User: The target is a four helix bundle protein from Oceanospirillales: MRHEQMEVWQRGKRLSVDVYRELHSLRDFGFKDQITRSALSIPSNIAEGFERYTEREKFRFVSIAKGSCGEFATQALIGMEIGYIAEQKGTQWRNEAIQLSRMLGALLNALASGQVKHKS
The starting binder is a nanobody, numbered sequentially along its chain: DVQLQESGGGSVQAGGSLTLSCTASGLDVYLYLMGWYRQAPGKERELIATIFLTFLTKYKDSVQGRFIITRDNTGDNTKSTVTLQMNRLKPEDTAVYYCNTKNGETKEETWGQGTRVTVSS

The predicted pose of the binder on its target:
Amino acid sequence: MRHEQMEVWQRGKRLSVDVYRELHSLRDFGFKDQITRSALSIPSNIAEGFERYTEREKFRFVSIAKGSCGEFATQALIGMEIGYIAEQKGTQWRNEAIQLSRMLGALLNALASGQVKHKS
Amino acid sequence: DVQLQESGGGSVQAGGSLTLSCTASGLDVYLYLMGWYRQAPGKERELIATIFLTFLTKYKDSVQGRFIITRDNTGDNTKSTVTLQMNRLKPEDTAVYYCNTKNGETKEETWGQGTRVTVSS
């Protein structure tokens, strides 16, 4: 599929897999469910956006993916502070989510300016 | 810090083909949109095609199907080469063509010096 060639999707997928593996043994199912859902939402919404036909729908789903980066980064910080996530791992996850958010922001700008017309 | 090197261009008869190339260095390839603009004498500069990453392409309607933009991100992700294959050229395509990069976060742009394309009847 076309989105599987996108670096932002590949990195979002790898992040999600790492989160699931790292938290496999965590017994606070409420926290585990929320943070794994946020992580999974990143690559999932990228994929869904690029199955849509219109630029507007692509933009909408990529915006949701970007929002999920912020949500996940917040949950990674909280997870570190309450001892659920090792500090080195949580710092790596948060840094990756920030970079994904930057890449998704650039992608949103590209989608918004992707109409081929005269712009001064 | 983005540096652009353009090549290609020249004169061709209507119906012919030309290839333009632009290499950008000193950029983060994941954050930069690249594209081609053109400016005919007495007219405003107009966007012809853009590419984000290696696949998200957009074209001006009048060149759709005739022009193909491609992008190759090489090395350590700090260099990108964009190619514009121009087929079935018409006299109306005569212009100076400019390579452009745009930072997807800051929207700061860098422009090439321009490459002349002349299409004769």
């Amino acid at each position: 599929m076309r989105h599987e060639q996108m670096e932002v999707w590949q990195r979002g997928k790898r992040l999600s897999v790492d989160v699931y593996r790292e938290l496999h043994s965590l017994r606070d199912f409420g926290f585990k469910d929320q943070i794994t859902r946020s992580a999974l939402s990143i690559p999932s919404n990228i994929a869904e956006g690029f199955e849509r036909y219109t630029e507007r729908e692509k933009f909408r789903f990529v915006s949701i993916a970007k929002g999920s980066c912020g949500e996940f980064a917040t949950q990674a910080l909280i997870g570190m502070e309450i001892g659920y996530i090792a500090e080195q791992k949580g710092t790596q996850w948060r840094n990756e989510a920030i970079q994904l958010s930057r890449m998704l922001g650039a992608l949103l700008n590209a989608l918004a300016s992707g109409q081929v017309k005269h712009k001064s | 810090d983005v540096q652009l090197q353009e090549s290609g261009g020249g004169s061709v008869q209507a119906g012919g083909s030309l290839t333009l190339s632009c290499t950008a260095s000193g950029l983060d390839v994941y954050l930069y949109l690249m594209g081609w603009y053109r400016q005919a004498p007495g007219k405003e500069r107009e966007l012809i095609a853009t590419i984000f990453l290696t696949f998200l392409t957009k074209y001006k309607d009048s060149v759709q199907g005739r022009f193909i933009i491609t992008r190759d991100n090489t090395g350590d992700n700090t260099k990108s080469t964009v190619t514009l294959q121009m087929n079935r050229l018409k006299p109306e395509d005569t212009a100076v063509y400019y390579c452009n990069t745009k930072n997807g976060e800051t929207k700061e742009e860098t422009w090439g010096q321009g490459t002349r394309v002349t299409v004769s009847s």
Where do they meet?

Model: Mainly along a helical stretch of the target, from Arg102 to Gly114, and at its Met6 and Glu7. All three binder CDR loops take part. Every structure and outcome here is a computed prediction, with nothing measured experimentally.

User: What does asparagine in place of the binder's Lys107, in CDR3, do?

Model: The mutant comes out ahead in the prediction and becomes the running best. Lysine only grazes target Asn109, whereas the shorter amide hydrogen-bonds to it, which may explain the gain. Binder Phe55 also picks up target Phe50, while binder Glu105 loses its packing against target Arg102.

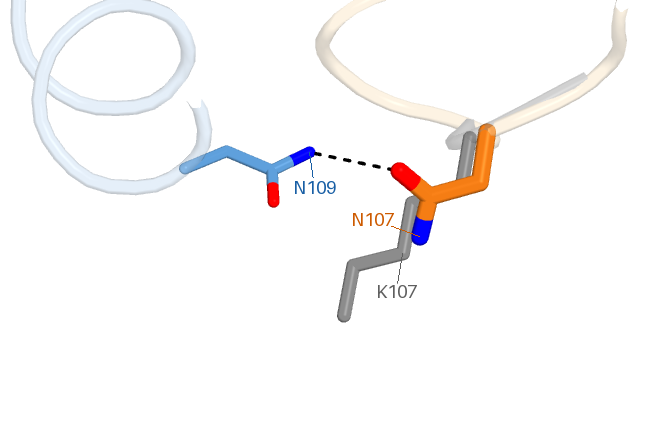
Asparagine in place of Lys107 near target Asn109, with the old side chain gray, the new one orange and target residues blue. The close-ups each come from a single predicted structure, whose polar contacts are dashed; the text goes by what most predictions agree on, which may be fewer bonds.

User: And tyrosine in place of Phe52 in CDR2, with histidine in place of Lys102 in CDR3?

Model: The predicted effect is strongly negative, and no reliable pose emerges. Phe52 rests on target Ala106, Leu107 and Ala110, while binder Lys102 just brushes target Ser113. A hydroxyl may suit that nonpolar patch poorly, but neither mutation can be blamed separately.

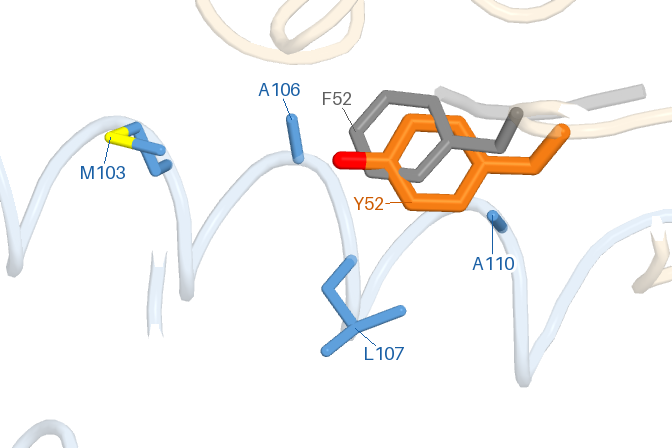
Tyrosine in place of Phe52, with target Met103, Ala106, Leu107 and Ala110.

User: What about aspartate in place of Leu31, in CDR1?

Model: It comes out far behind, with no dependable model of the complex. Leucine lies against target Arg102 and Met103. Although arginine is positively charged, this spot probably needs nonpolar bulk more than an opposite charge.

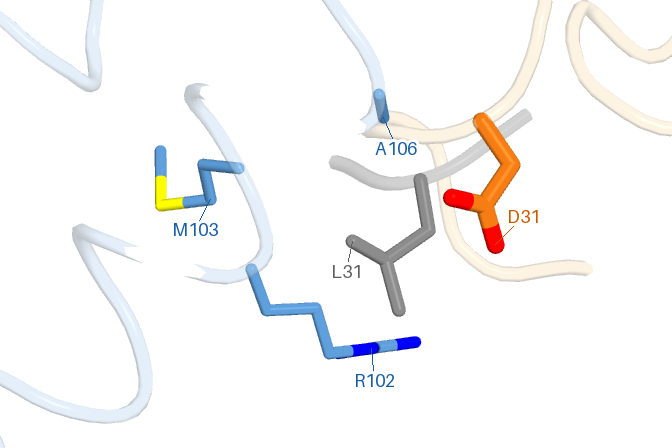
Aspartate in place of Leu31, with target Arg102, Met103 and Ala106.

User: Methionine in place of Gly104, in CDR3?

Model: Here the predicted effect is positive, giving a new running best. Methionine keeps glycine's backbone hydrogen bond to target Asn109 and adds packing against target Ala106, Asn109 and Ala110, apparently covering unused surface. Binder Leu31 trades target Met103 for Ala106, and binder Asn107 loses its hydrogen bond.

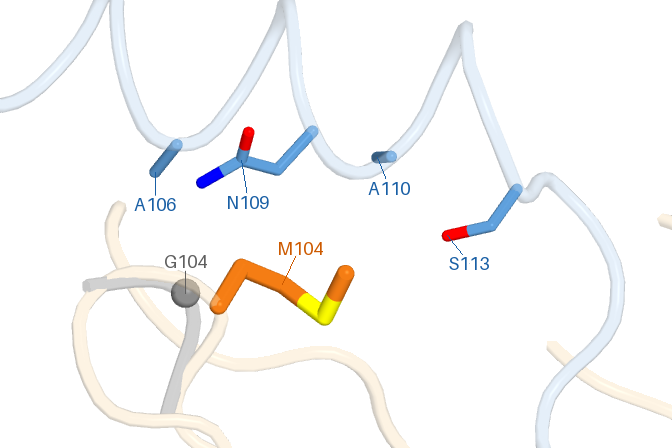
Methionine in place of Gly104, with target Ala106, Asn109, Ala110 and Ser113.

User: How does arginine in place of Leu33, in CDR1, fare?

Model: This mutant falls far behind in the prediction and cannot be placed with confidence. Leucine has only a glancing contact with target Val116, too little to explain that. A long, charged side chain may crowd the interface or disturb the binder itself.

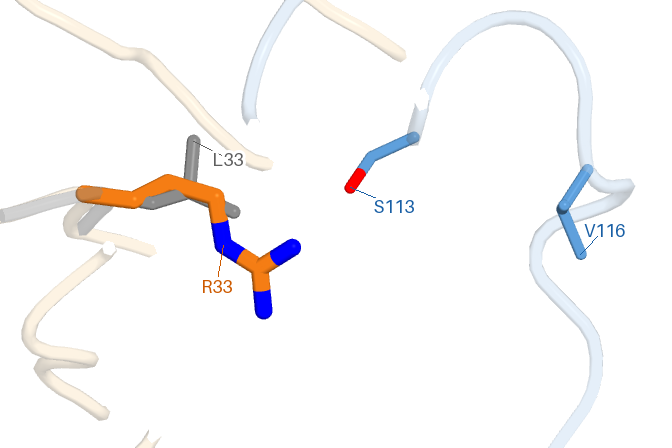
Arginine in place of Leu33, with target Ser113 and Val116.

User: Valine in place of Met104?

Model: The predicted effect is large and negative, leaving the pose uncertain. Methionine reaches across target Ala106, Asn109 and Ala110. Since glycine also works here, short reach is an unlikely sole cause; valine's branching next to the backbone may hinder the hydrogen bond to Asn109.

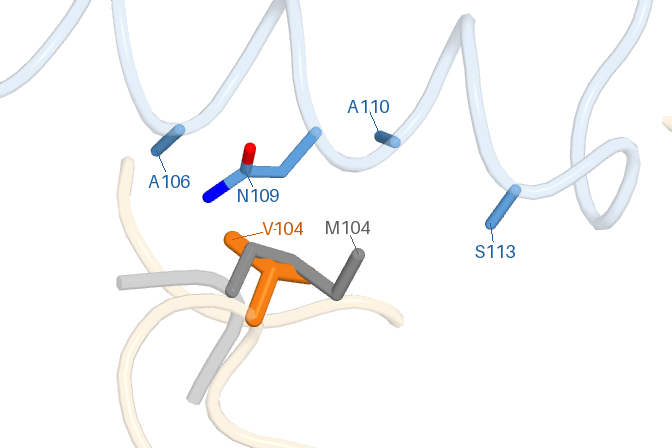
Valine in place of Met104, with target Ala106, Asn109, Ala110 and Ser113.

User: Isoleucine in place of Leu53, in CDR2?

Model: It comes out about level, so the running best keeps leucine. Leucine skims target Met6 and Leu107, and isoleucine skims only Met6. Exchanging similar side chains at such a light contact seems to matter little.

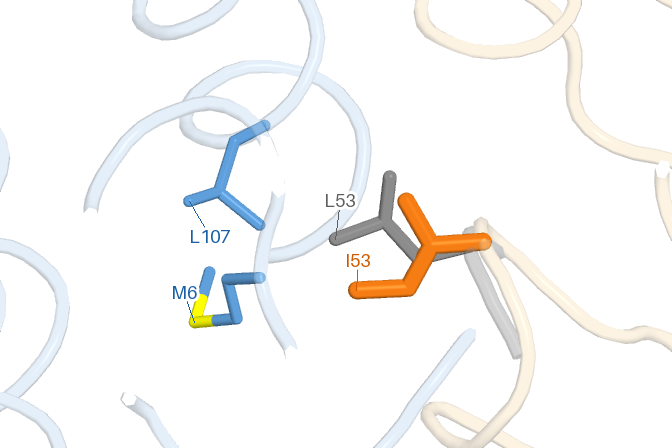
Isoleucine in place of Leu53, with target Met6 and Leu107.

User: What of isoleucine in place of Thr50 in CDR2, together with tyrosine in place of Met104?

Model: Together they come out far behind, without a trustworthy pose. Thr50 scarcely meets target Val116, whereas Met104 sits against the target helix around Asn109. A rigid ring might not fit there, though the Thr50 mutation could also be responsible.

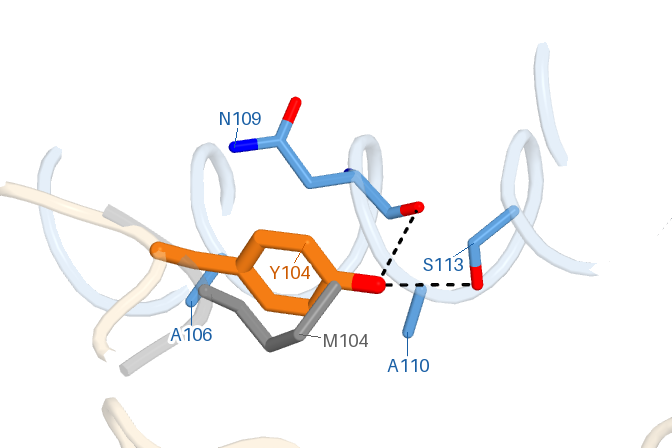
Tyrosine in place of Met104, with target Ala106, Asn109, Ala110 and Ser113.

User: And proline in place of Leu53?

Model: Its predicted effect is sharply negative, and the complex has no convincing arrangement. Leucine's faint contacts with target Met6 and Leu107 hardly account for this. Because isoleucine is tolerated, proline's backbone constraint is the likelier cause, perhaps distorting the loop that carries binder Phe52.

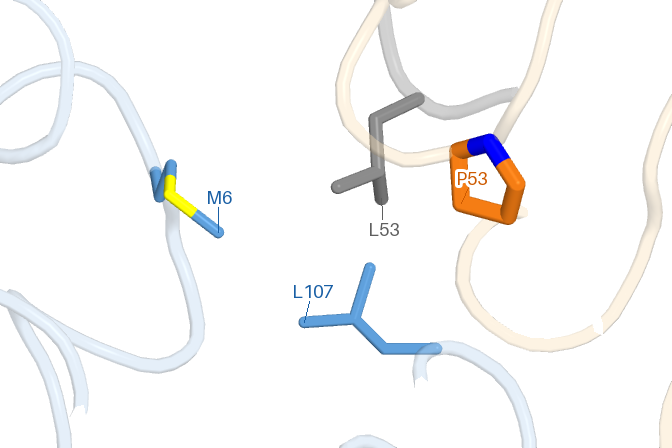
Proline in place of Leu53, laid onto the earlier design's pose, with target Met6 and Leu107.

User: Histidine in place of Tyr30, in CDR1?

Model: That mutant comes out ahead in the prediction and takes over as the running best. Histidine packs against target Glu7 and Met103 as tyrosine does, and adds a hydrogen bond to Glu7. Its smaller ring seems to put a donor within reach of the carboxylate. Binder Leu31 loses target Ala106.

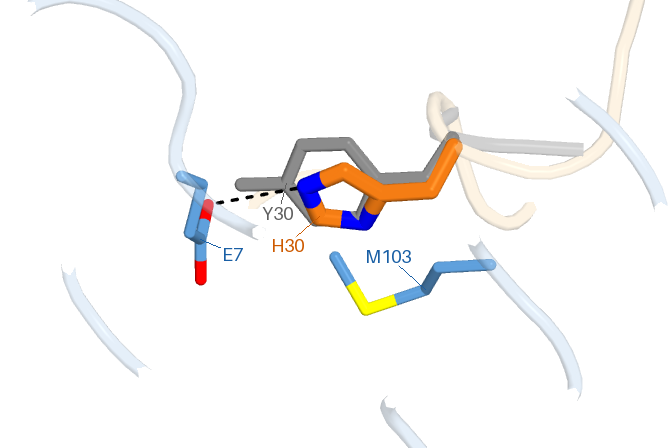
Histidine in place of Tyr30, with target Glu7 and Met103.

User: What happens with glutamate in place of Phe55, in CDR2?

Model: The predicted effect is negative. Phenylalanine nestles against target Arg2, Met6 and Phe50, while glutamate only brushes target Arg2, Met6 and His118. The binder shifts and gains contacts with target Gln115 and Val116, but these apparently cannot replace the ring's packing.

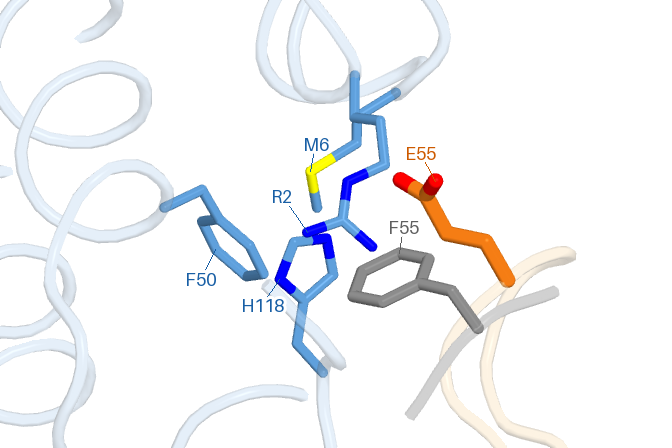
Glutamate in place of Phe55, with target Arg2, Met6, Phe50 and His118.

User: Alanine in place of Phe52?

Model: Alanine comes out far behind in the prediction. Where the ring covers target Ala106, Leu107 and Ala110, the methyl group barely reaches Ala110, probably leaving a gap. The pose moves, and a new hydrogen bond from binder Lys58 to the backbone of target Gly114 does not compensate.

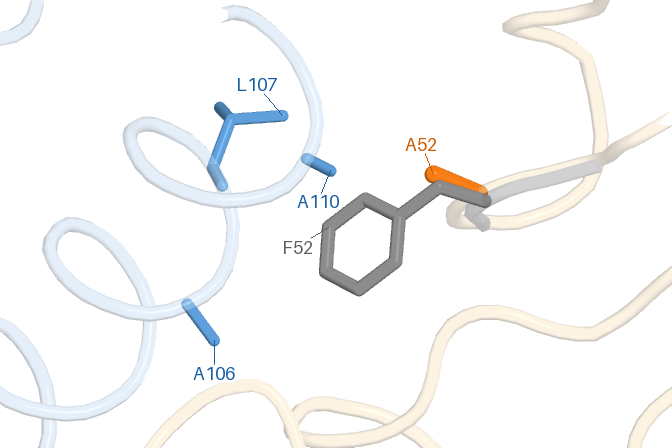
Alanine in place of Phe52, with target Ala106, Leu107 and Ala110.

User: How about proline in place of Leu31?

Model: The predicted effect is heavily negative. Leucine contacts target Arg102; proline meets target Met103 and Ala106 instead, and the binder shifts. Despite new contacts with target Gln115 and Met6, binder His30 loses its hydrogen bond and packing with target Glu7, and binder Leu56 leaves target Leu111. Proline may be reshaping CDR1.

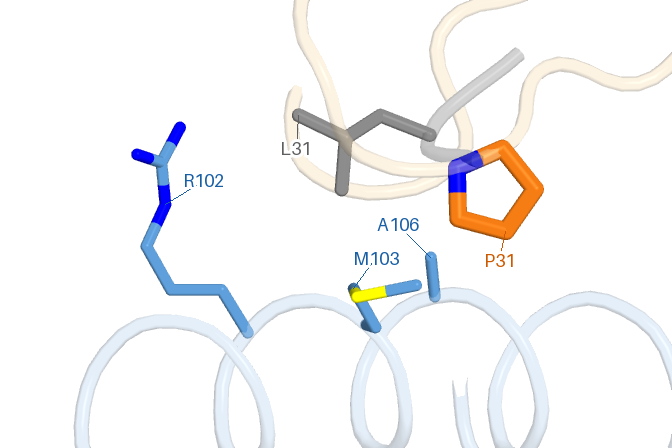
Proline in place of Leu31, with target Arg102, Met103 and Ala106.

User: Phenylalanine in place of Leu31, with leucine in place of Met104?

Model: This pair comes out ahead in the prediction, and both enter the running best. Phe31 keeps target Arg102 and regains target Met103. Leu104 preserves methionine's packing and its backbone hydrogen bond to target Asn109. The ring's wider coverage may help, but neither mutation can be credited alone.

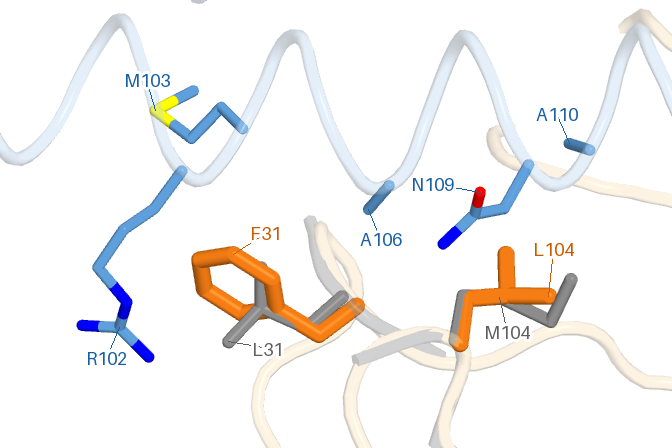
Phenylalanine in place of Leu31 and leucine in place of Met104, with target Arg102, Met103, Ala106, Asn109 and Ala110.

User: And tryptophan in place of Phe52?

Model: For tryptophan, the predicted effect is strongly negative. It keeps target Leu107 and Ala110 but exchanges target Ala106 for Met6, and binder Lys58 gains a salt bridge with target Glu55. Those contacts do not readily explain so large a drop; the bigger ring may simply fit poorly.

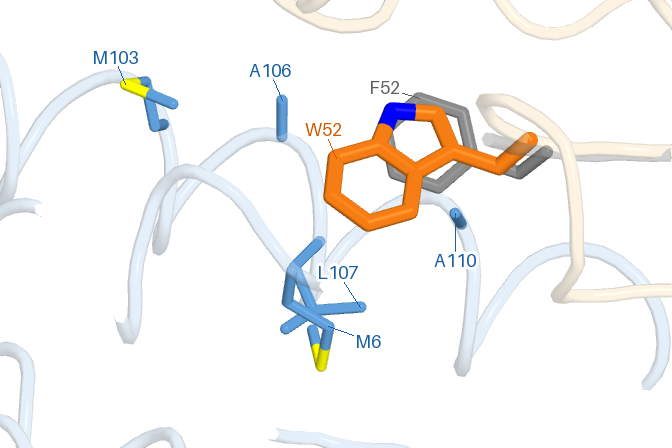
Tryptophan in place of Phe52, with target Met6, Met103, Ala106, Leu107 and Ala110.

User: Which design is best overall?

Model: The one carrying His30, Phe31, Leu104 and Asn107, which comes out far ahead of the start and has a confidently predicted interface: DVQLQESGGGSVQAGGSLTLSCTASGLDVHFYLMGWYRQAPGKERELIATIFLTFLTKYKDSVQGRFIITRDNTGDNTKSTVTLQMNRLKPEDTAVYYCNTKNLETNEETWGQGTRVTVSS

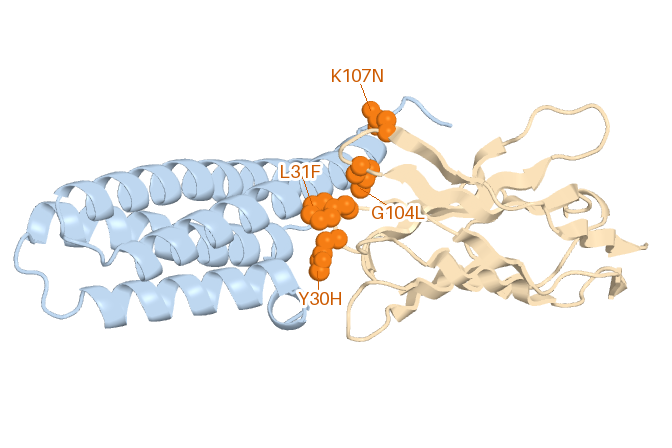
The whole final complex, with the target pale blue, the binder pale orange and side chains that differ from the start as orange spheres.

User: So what does this target want from a binder?

Model: The predictions favor closely fitted nonpolar side chains along its helix. These are binder Phe52 on target Ala106, Leu107 and Ala110; leucine or phenylalanine at binder 31 by target Arg102 and Met103; and methionine or leucine at binder 104, with its backbone bonded to target Asn109. Binder Phe55 covers target Arg2, Met6 and Phe50, and binder Leu56 covers target Leu111.

Polar contacts complete the modelled interface. Binder His30 and framework Asn77 hydrogen-bond to target Glu7, binder Glu105 pairs with target Arg102, and binder Lys58 bonds to the backbone of target Ser113. Asparagine is favored over lysine at binder 107, though its hydrogen bond does not persist.

In the binder, the predictions argue against shrinking or enlarging Phe52, acidic residues at 31 or 55, arginine at 33, valine at 104, and proline at 31 or 53.